# Designing an antibody Fv against a Bryobacterales ACT domain-containing protein

The target, an ACT domain-containing protein from Bryobacterales (possibly one domain of it): MTFLKNDDVPGVIGHVGGVLGSSGINIANFSLGRNETRPAEDLPYEAVSVVETDQCVPDPVLVELLKNQAIKMARPVEFL

The starting antibody Fv: VH: EVQLQQSGAELVKPGASVKLSCTASGFTYPYPYIHWVKQRPEQGLEWIGRINMNSGIIKYDPKFQGKATITADTSSNSAYLQLSSLTSEDTAVYYCSRSPGHSPSLYWGQGTLVTVSA VL: DIQMTQSPSSLSASLGGKVTITCKASQDVGDDVAWYQHKPGKGPRLLIHYADFLQPGIPSRFSGSGSGRDYSFSISNLEPEDIATYYCLQYRSLDTFGGGTKLEIK

Predicted complex (target, then binder):
């Protein structure tokens, strides 16, 4: 499972799907929650996404995700 | 590759105005926030303000209200900083930078030196 | 208006050593803090954002921590290319840089 923190701007979900798909990583579930508030009128709302995958997302793929800087953070779930 | 190209050095007299430019290319994702930052000789960085090119909303640090005017031209992917009533305190390097949203800028221009000399 | 008080204003350290720089915000900034490296003749280089998140491609010897109003930045195993001025930035609503820390390596 990968947690993403991103700005709620167009194209973020498509980027995530494209990067994971191109890396041969199957998405089992994709959930997005939007914060209803923002710090200033000209700034975007913030969203948290939870992406469940059939396999661990390797570090090079996480780097590729972060090339869209609207994705502020990408972290794997803690080891269980 | 991403590039932010700033206009060339300016030598100007006190009391005049100057308009600096910053043109972006190579972005694969929208970066609608353009920031301007000042660095005086041997001093730190000062944030001047930003424009959100999508909404047209401009925010300034209060210290630059009335001194600086930020504009943009979406069709040329360019932003501008105009400085008015120039004094020696306006002698600085001015940087532009770009961000996609509520984040610090990753991409910066090379800086433009403005020298205000009598 | 949020102010960022950065300390120290200058540092001198040995190669292979470790340095720590601090920034104190005048109010809670919700971890909207970044750290930049700035060298003469170049634009600032983003090292860390969201207080502790290392930018892709930045060496792991750079690190950040903190919350609320108090934030720290460290460089371990100092190298000659680390000679620069370092700035914190709060970007909660409007942006504010700290005063900067000039790092010299003997």
């Amino acid at each position: 499972m990968t947690f993403l923190k991103n700005d709620d701007v167009p194209g973020v979900i498509g980027h995530v799907g494209g990067v994971l798909g191109s890396s041969g990583i199957n998405i089992a579930n994709f959930s997005l929650g939007r914060n209803e508030t923002r710090p200033a009128e000209d700034l975007p709302y913030e969203a948290v996404s939870v992406v469940e995958t059939d396999q661990c997302v390797p570090d090079p793929v996480l780097v590729e995700l972060l090339k869209n800087q609207a994705i502020k953070m990408a972290r794997p779930v803690e080891f269980l | 590759e991403v590039q932010l190209q700033q206009s060339g050095a300016e030598l100007v007299k006190p009391g005049a105005s100057v308009k600096l430019s910053c043109t972006a290319s190579g972005f694969t994702y929208p970066y609608p926030y353009i920031h301007w930052v000042k660095q005086r000789p041997e001093q730190g960085l000062e944030w001047i303000g930003r424009i959100n090119m999508n909404s047209g909303i401009i925010k300034y640090d209060p210290k630059f209200q009335g001194k600086a005017t930020i504009t943009a031209d979406t069709s040329s992917n360019s932003a501008y900083l105009q400085l008015s009533s120039l004094t020696s305190e306006d002698t600085a390097v001015y940087y532009c930078s770009r961000s996609p949203g509520h984040s610090p800028s990753l991409y910066w221009g090379q800086g433009t030196l403005v020298t205000v000399s009598a | 208006d949020i102010q960022m008080t950065q300390s120290p204003s200058s540092l001198s350290a040995s190669l292979g050593g470790k340095v720590t720089i601090t920034c104190k915000a005048s109010q809670d900034v919700g971890d909207d803090v970044a750290w930049y490296q700035h060298k003469p003749g170049k634009g600032p280089r983003l090292l860390i954002h969201y207080a502790d998140f290392l930018q892709p491609g930045i060496p792991s010897r750079f690190s950040g921590s903190g919350s609320g109003r108090d934030y720290s930045f460290s460089i371990s195993n100092l190298e000659p290319e680390d000679i620069a001025t370092y700035y914190c930035l709060q970007y909660r609503s409007l942006d504010t840089f700290g005063g900067g820390t000039k790092l010299e390596i003997k």

In the starting model, the heavy-chain loops surround a target loop that presents acidic Glu41 and Asp42 beside nonpolar Leu43 and Pro44, and they also reach target Asp7 and Gln69. Light-chain CDR2 lies over target Lys5, Met73 and Arg75, all on strands, and Leu66 on a helix.

All structures and binding outcomes here are computer predictions, not measurements. Residues are numbered sequentially along each chain, without an antibody numbering scheme. Each variant is made from, and compared with, the best design so far, called the template.

Variant 1. Problem: Is heavy-chain P30S predicted to be favourable or unfavourable for binding? Solution: Neither; it looks neutral. This CDR1 position makes no lasting contact with the target as proline or as serine, which probably explains the tolerance. The starting design remains the template.

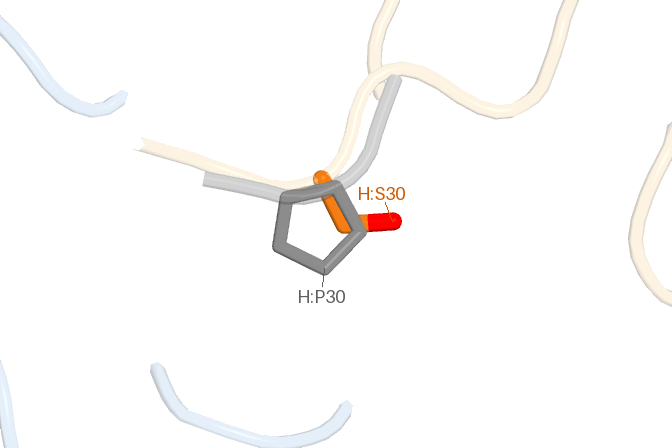
Heavy-chain P30S, with the old side chain gray and the new one orange; target residues, blue in close-ups, are too distant to appear here. Throughout, dashed lines are the polar contacts of just the one model drawn; a bond that most other predictions lack is treated as absent in the text.

Variant 2. Problem: How is the heavy-chain L106V variant expected to bind compared with the template? Solution: About as well. The shorter valine in CDR3 still rests against target Gln69, although heavy-chain Pro104 loses its backbone hydrogen bond to that residue. Either aliphatic side chain seems adequate, and leucine stays.

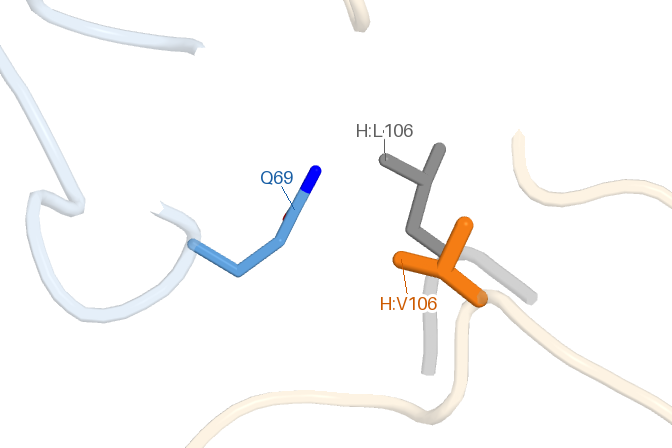
Heavy-chain L106V beside target Gln69.

Variant 3. Problem: Does heavy-chain R50E/G101N weaken predicted binding? Solution: Yes, greatly, and the variant cannot be placed reliably on the target. In the template, heavy-chain Arg50 of CDR2 forms a salt bridge with target Asp42 and touches Leu43, while heavy-chain Gly101 of CDR3 only grazes target Asp7 and Pro44. Glutamate may repel Asp42 and asparagine may crowd the interface, but their effects cannot be separated. Neither is kept.

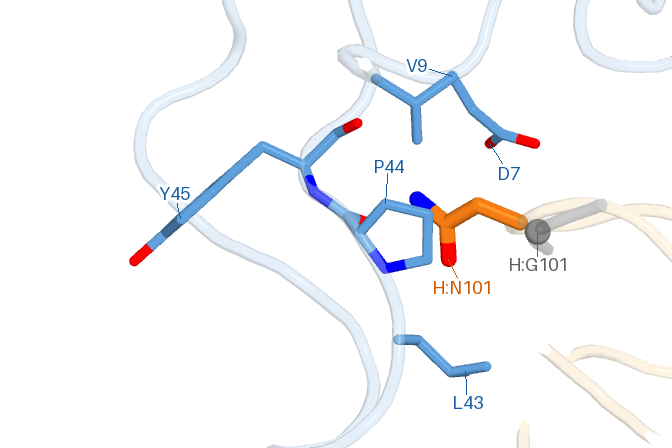
Heavy-chain G101N, laid onto the template's pose, near target Asp7, Val9, Leu43, Pro44 and Tyr45.

Variant 4. Problem: Is heavy-chain K59E/light-chain Y50W favourable or unfavourable for modelled binding? Solution: Strongly unfavourable, with no dependable pose. In the template's CDR2 loops, heavy-chain Lys59 forms a salt bridge with target Glu41, and light-chain Tyr50 hydrogen-bonds to target Lys5. Charge reversal beside the acidic loop is a plausible cause, though tryptophan's bulk could also matter. The template stands.

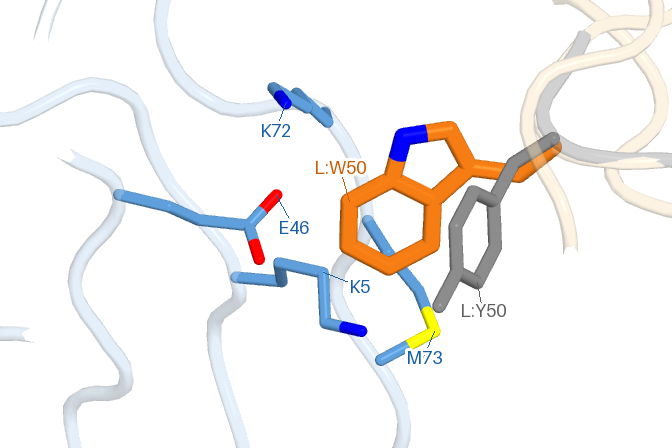
Light-chain Y50W, laid onto the template's pose, near target Lys5, Glu46, Lys72 and Met73.

Variant 5. Problem: How does the heavy-chain N52L variant compare with the template? Solution: It is predicted to bind more tightly. The CDR2 asparagine hydrogen-bonds to the backbone of target Asp42, whereas leucine lies against Asp42 and Leu43. The pose shifts: heavy-chain Tyr29 trades its hydrogen bond to target His15 for one to Asp7 and meets Gln69 and Ala70, while heavy-chain Tyr33 lets go of Asp42. The gain may come from nonpolar packing, the new seating or both. This variant becomes the template.

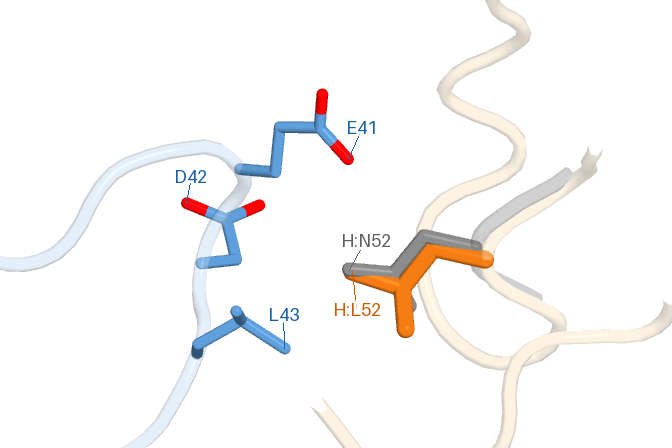
Heavy-chain N52L near target Glu41, Asp42 and Leu43, with the earlier binder laid onto the variant's pose.

Variant 6. Problem: Does heavy-chain S55M make the Fv a weaker binder in the model? Solution: Yes, weaker. The CDR2 serine sits against target Asp42, which methionine hardly reaches despite its length. A small polar group probably suits this acidic edge better, and serine is retained.

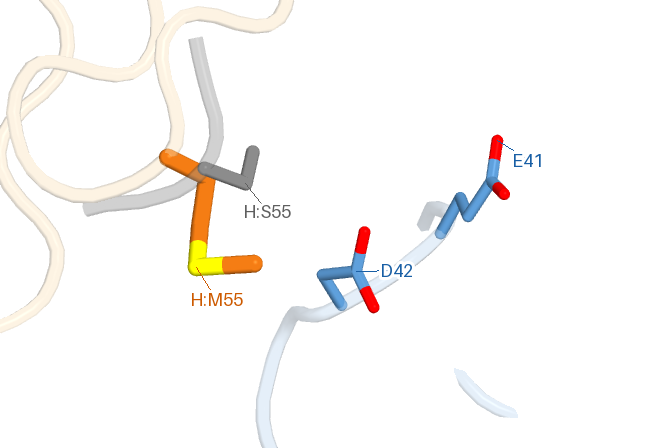
Heavy-chain S55M near target Glu41 and Asp42.

Variant 7. Problem: Is heavy-chain Y31W/P100A favourable or unfavourable for predicted binding? Solution: Favourable. In CDR1, tyrosine touches target Val9 and Pro44, whereas the broader tryptophan spans Asp42, Leu43 and Pro44. In CDR3, alanine gives up proline's packing against target Lys72 but keeps the backbone hydrogen bond to it and the contact with Gln69. Heavy-chain Tyr33 regains target Asp42 and heavy-chain Pro30 meets target Val9, while light-chain Pro56 leaves target Val63 and Leu66. Fuller coverage of the loop may explain the gain, but neither replacement can be credited alone. Both enter the template.

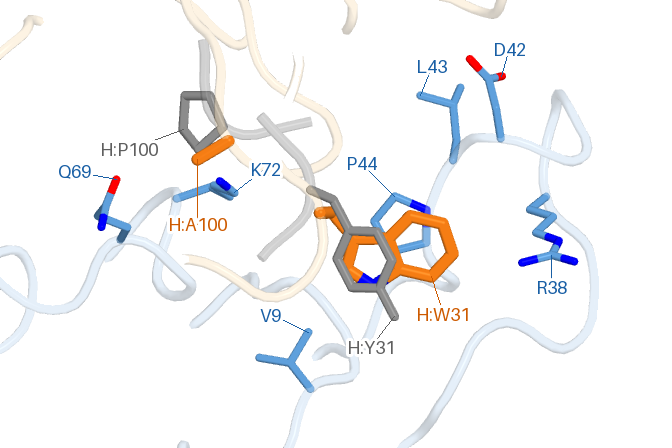
Heavy-chain Y31W/P100A with target Val9, Asp42, Leu43, Pro44, Gln69 and Lys72.

Variant 8. Problem: How is the heavy-chain K59R variant predicted to bind relative to the template? Solution: Much as the template does. The salt bridge from this CDR2 position moves from target Glu41 to Asp42, suggesting that positive charge matters more than which acid receives it. Lysine stays.

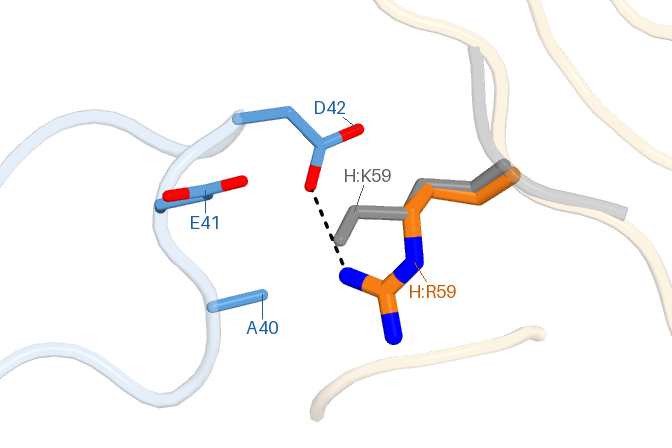
Heavy-chain K59R near target Ala40, Glu41 and Asp42.

Variant 9. Problem: Does heavy-chain P30V/R50D weaken computed binding? Solution: Yes, by a wide margin. Heavy-chain Pro30 touches target Val9, and heavy-chain Arg50 pairs with target Asp42 and touches Leu43; neither new residue holds a contact. Heavy-chain Tyr33 and Leu52 also lose Asp42. As in variant 3, an acid in place of the arginine is the likely culprit, although neither variant isolates it. The pair is dropped.

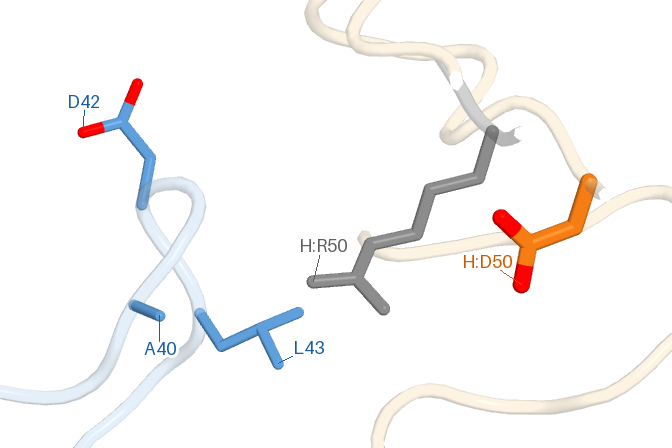
Heavy-chain R50D near target Ala40, Asp42 and Leu43.

Variant 10. Problem: Is heavy-chain Y33F expected to help or hinder binding? Solution: Neither. Removing the hydroxyl costs a hydrogen bond to the backbone of target Asp42, but the CDR1 ring still lies against Asp42 and Leu43. The ring appears to be the useful part. The template keeps tyrosine.

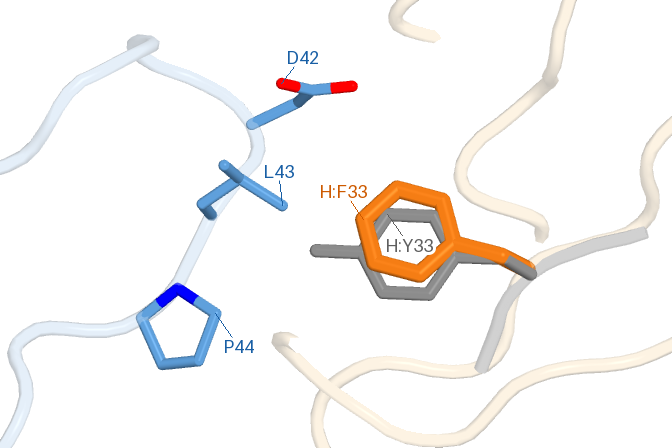
Heavy-chain Y33F beside target Asp42, Leu43 and Pro44.

Variant 11. Problem: How does the light-chain Y50L variant compare with the template? Solution: Its predicted binding is tighter. Leucine forgoes tyrosine's hydrogen bond to target Glu46, keeps the packing against Lys5 and Met73, and adds Lys72. Heavy-chain His102 now hydrogen-bonds to target Glu46, and heavy-chain Ser103 to target Lys72. Leucine plausibly suits the methionine and the lysines' hydrocarbon stems while leaving room for heavy-chain CDR3. It is carried forward.

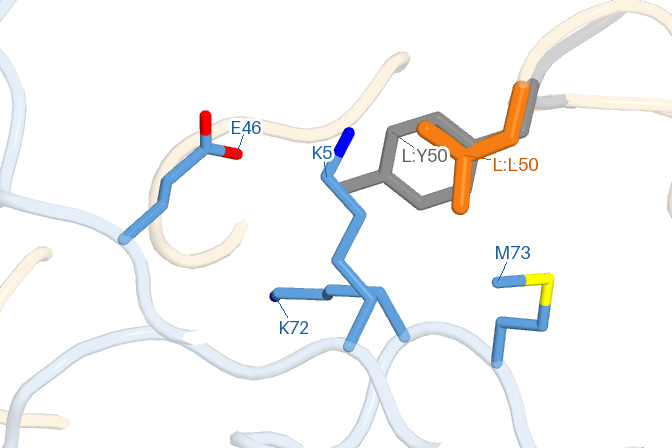
Light-chain Y50L among target Lys5, Glu46, Lys72 and Met73.

Variant 12. Problem: Does light-chain F53I make the Fv a weaker predicted binder? Solution: Yes, far weaker. The CDR2 phenylalanine covers target Leu66, Met73, Ala74 and Arg75, whereas isoleucine reaches only Met73. Heavy-chain His102 also loses target Glu46, and light-chain His49 no longer leans on target Lys72. This patch seems to need a broad ring, beyond hydrophobicity alone. Phenylalanine stays.

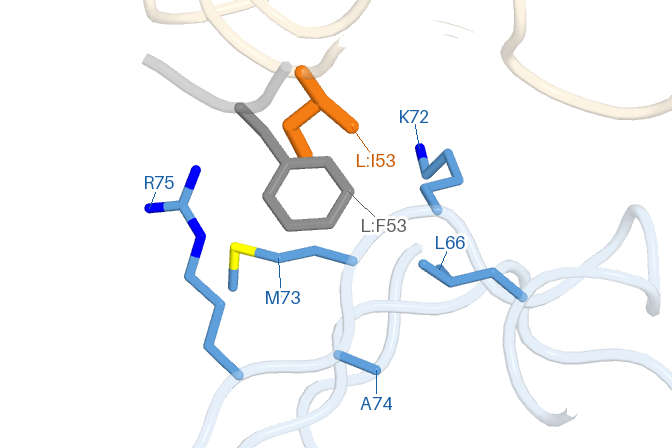
Light-chain F53I with target Leu66, Lys72, Met73, Ala74 and Arg75.

Variant 13. Problem: Is heavy-chain R98K favourable or unfavourable for modelled binding? Solution: It looks neutral. Neither basic residue at this CDR3 position steadily engages the target. Heavy-chain Ala100 and Ser103 lose hydrogen bonds to target Lys72 while the backbone of heavy-chain His102 gains one, perhaps in compensation. The template is unchanged.

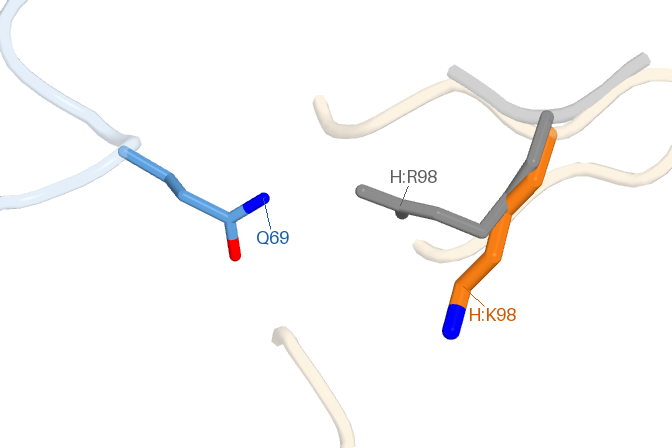
Heavy-chain R98K with target Gln69.

Variant 14. Problem: How is the light-chain L50N variant expected to bind compared with the template? Solution: More weakly. Asparagine hydrogen-bonds to target Lys5 but gives up leucine's packing against Lys5, Lys72 and Met73, and heavy-chain His102 loses target Glu46. The polar bond apparently fails to repay the lost nonpolar contact. Leucine remains.

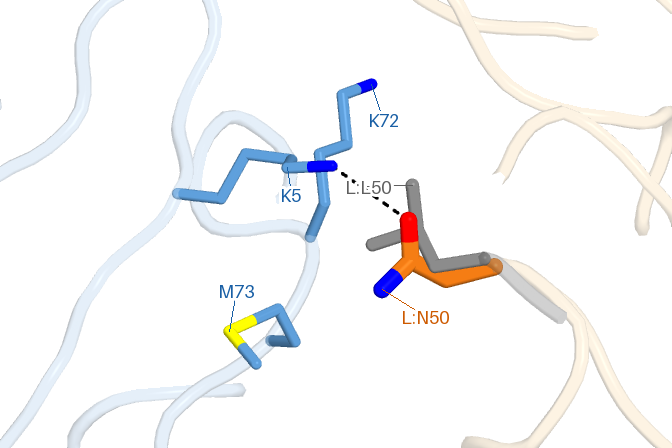
Light-chain L50N near target Lys5, Lys72 and Met73.

Variant 15. Problem: Does heavy-chain Y29H weaken predicted binding? Solution: No, it is essentially unchanged. Like the CDR1 tyrosine, histidine hydrogen-bonds to target Asp7 and rests on Gln69 and Ala70, and it also presses against Asp7. Either polar ring seems to serve, and tyrosine is kept.

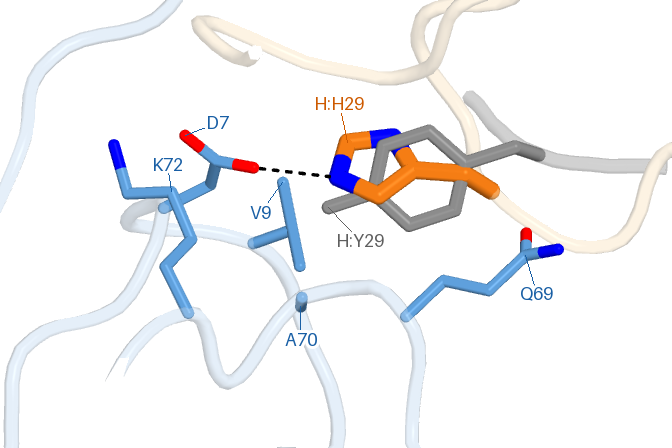
Heavy-chain Y29H with target Asp7, Val9, Gln69, Ala70 and Lys72.

Variant 16. Problem: Is heavy-chain Y33V/light-chain F53Y favourable or unfavourable for computed binding? Solution: Very unfavourable. Valine loses the heavy-chain ring's hold on target Asp42 and Leu43. The new light-chain tyrosine keeps target Met73, Ala74 and Arg75 and hydrogen-bonds to the Ala74 backbone, but loses Leu66. Since heavy-chain Y33F is tolerated, removing that ring is a plausible cause, though the light-chain hydroxyl may contribute. Neither replacement is adopted.

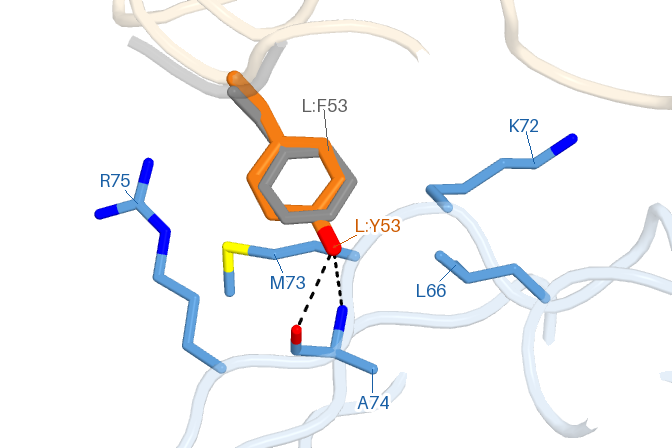
Light-chain F53Y with target Leu66, Lys72, Met73, Ala74 and Arg75.

Variant 17. Problem: How does the heavy-chain G101S variant compare with the template? Solution: It is predicted to bind more weakly. Where glycine only brushes the target, serine hydrogen-bonds to Asp7, touches Pro44 and bonds through its backbone to Lys72. However, heavy-chain Pro30 loses target Val9, and heavy-chain Trp31 and Tyr33 lose packing against target Asp42. Even a small side chain here may unseat neighbouring CDR1. Glycine stays.

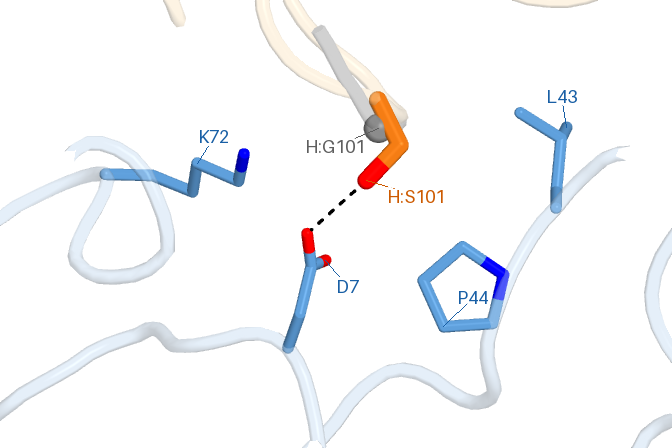
Heavy-chain G101S near target Asp7, Leu43, Pro44 and Lys72.

The best design overall is variant 11, which carries heavy-chain Y31W/N52L/P100A and light-chain Y50L and is predicted to bind far better than the start, with a confidently modelled interface.

Its sequence: VH: EVQLQQSGAELVKPGASVKLSCTASGFTYPWPYIHWVKQRPEQGLEWIGRILMNSGIIKYDPKFQGKATITADTSSNSAYLQLSSLTSEDTAVYYCSRSAGHSPSLYWGQGTLVTVSA VL: DIQMTQSPSSLSASLGGKVTITCKASQDVGDDVAWYQHKPGKGPRLLIHLADFLQPGIPSRFSGSGSGRDYSFSISNLEPEDIATYYCLQYRSLDTFGGGTKLEIK

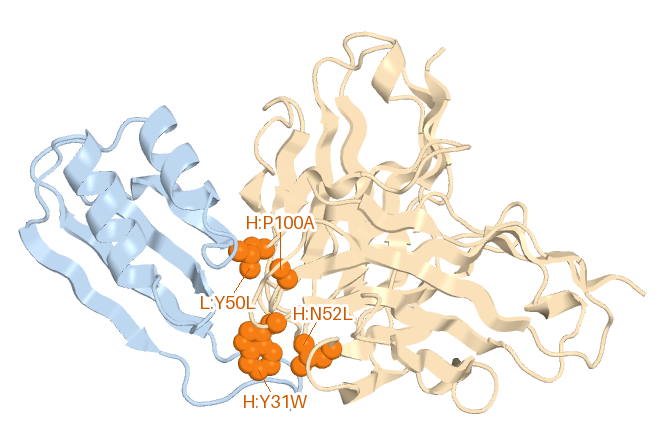
The final complex, with the target pale blue, the binder pale orange and side chains that differ from the start as orange spheres.

Around the target loop from Glu41 to Pro44, the predictions favour positive charge combined with close packing. The charge comes from heavy-chain Arg50 and a lysine or arginine at heavy-chain 59. The packing comes from heavy-chain Leu52, a tyrosine or phenylalanine at heavy-chain 33, and heavy-chain Trp31, whose benefit is seen only together with heavy-chain Ala100. Near target Asp7, they favour a polar ring at heavy-chain 29 and glycine at heavy-chain 101; the adjacent heavy-chain His102 makes broad contact but is never varied. Over the target strands, they favour light-chain Leu50 and the flat ring of light-chain Phe53.

The predictions disfavour methionine at heavy-chain 55, serine at heavy-chain 101, asparagine at light-chain 50 and isoleucine at light-chain 53. On the evidence of paired replacements only, they also argue against acids at heavy-chain 50 or 59 and against removing the ring at heavy-chain 33. Across this site, they tend to favour keeping packing over trading it for a new hydrogen bond.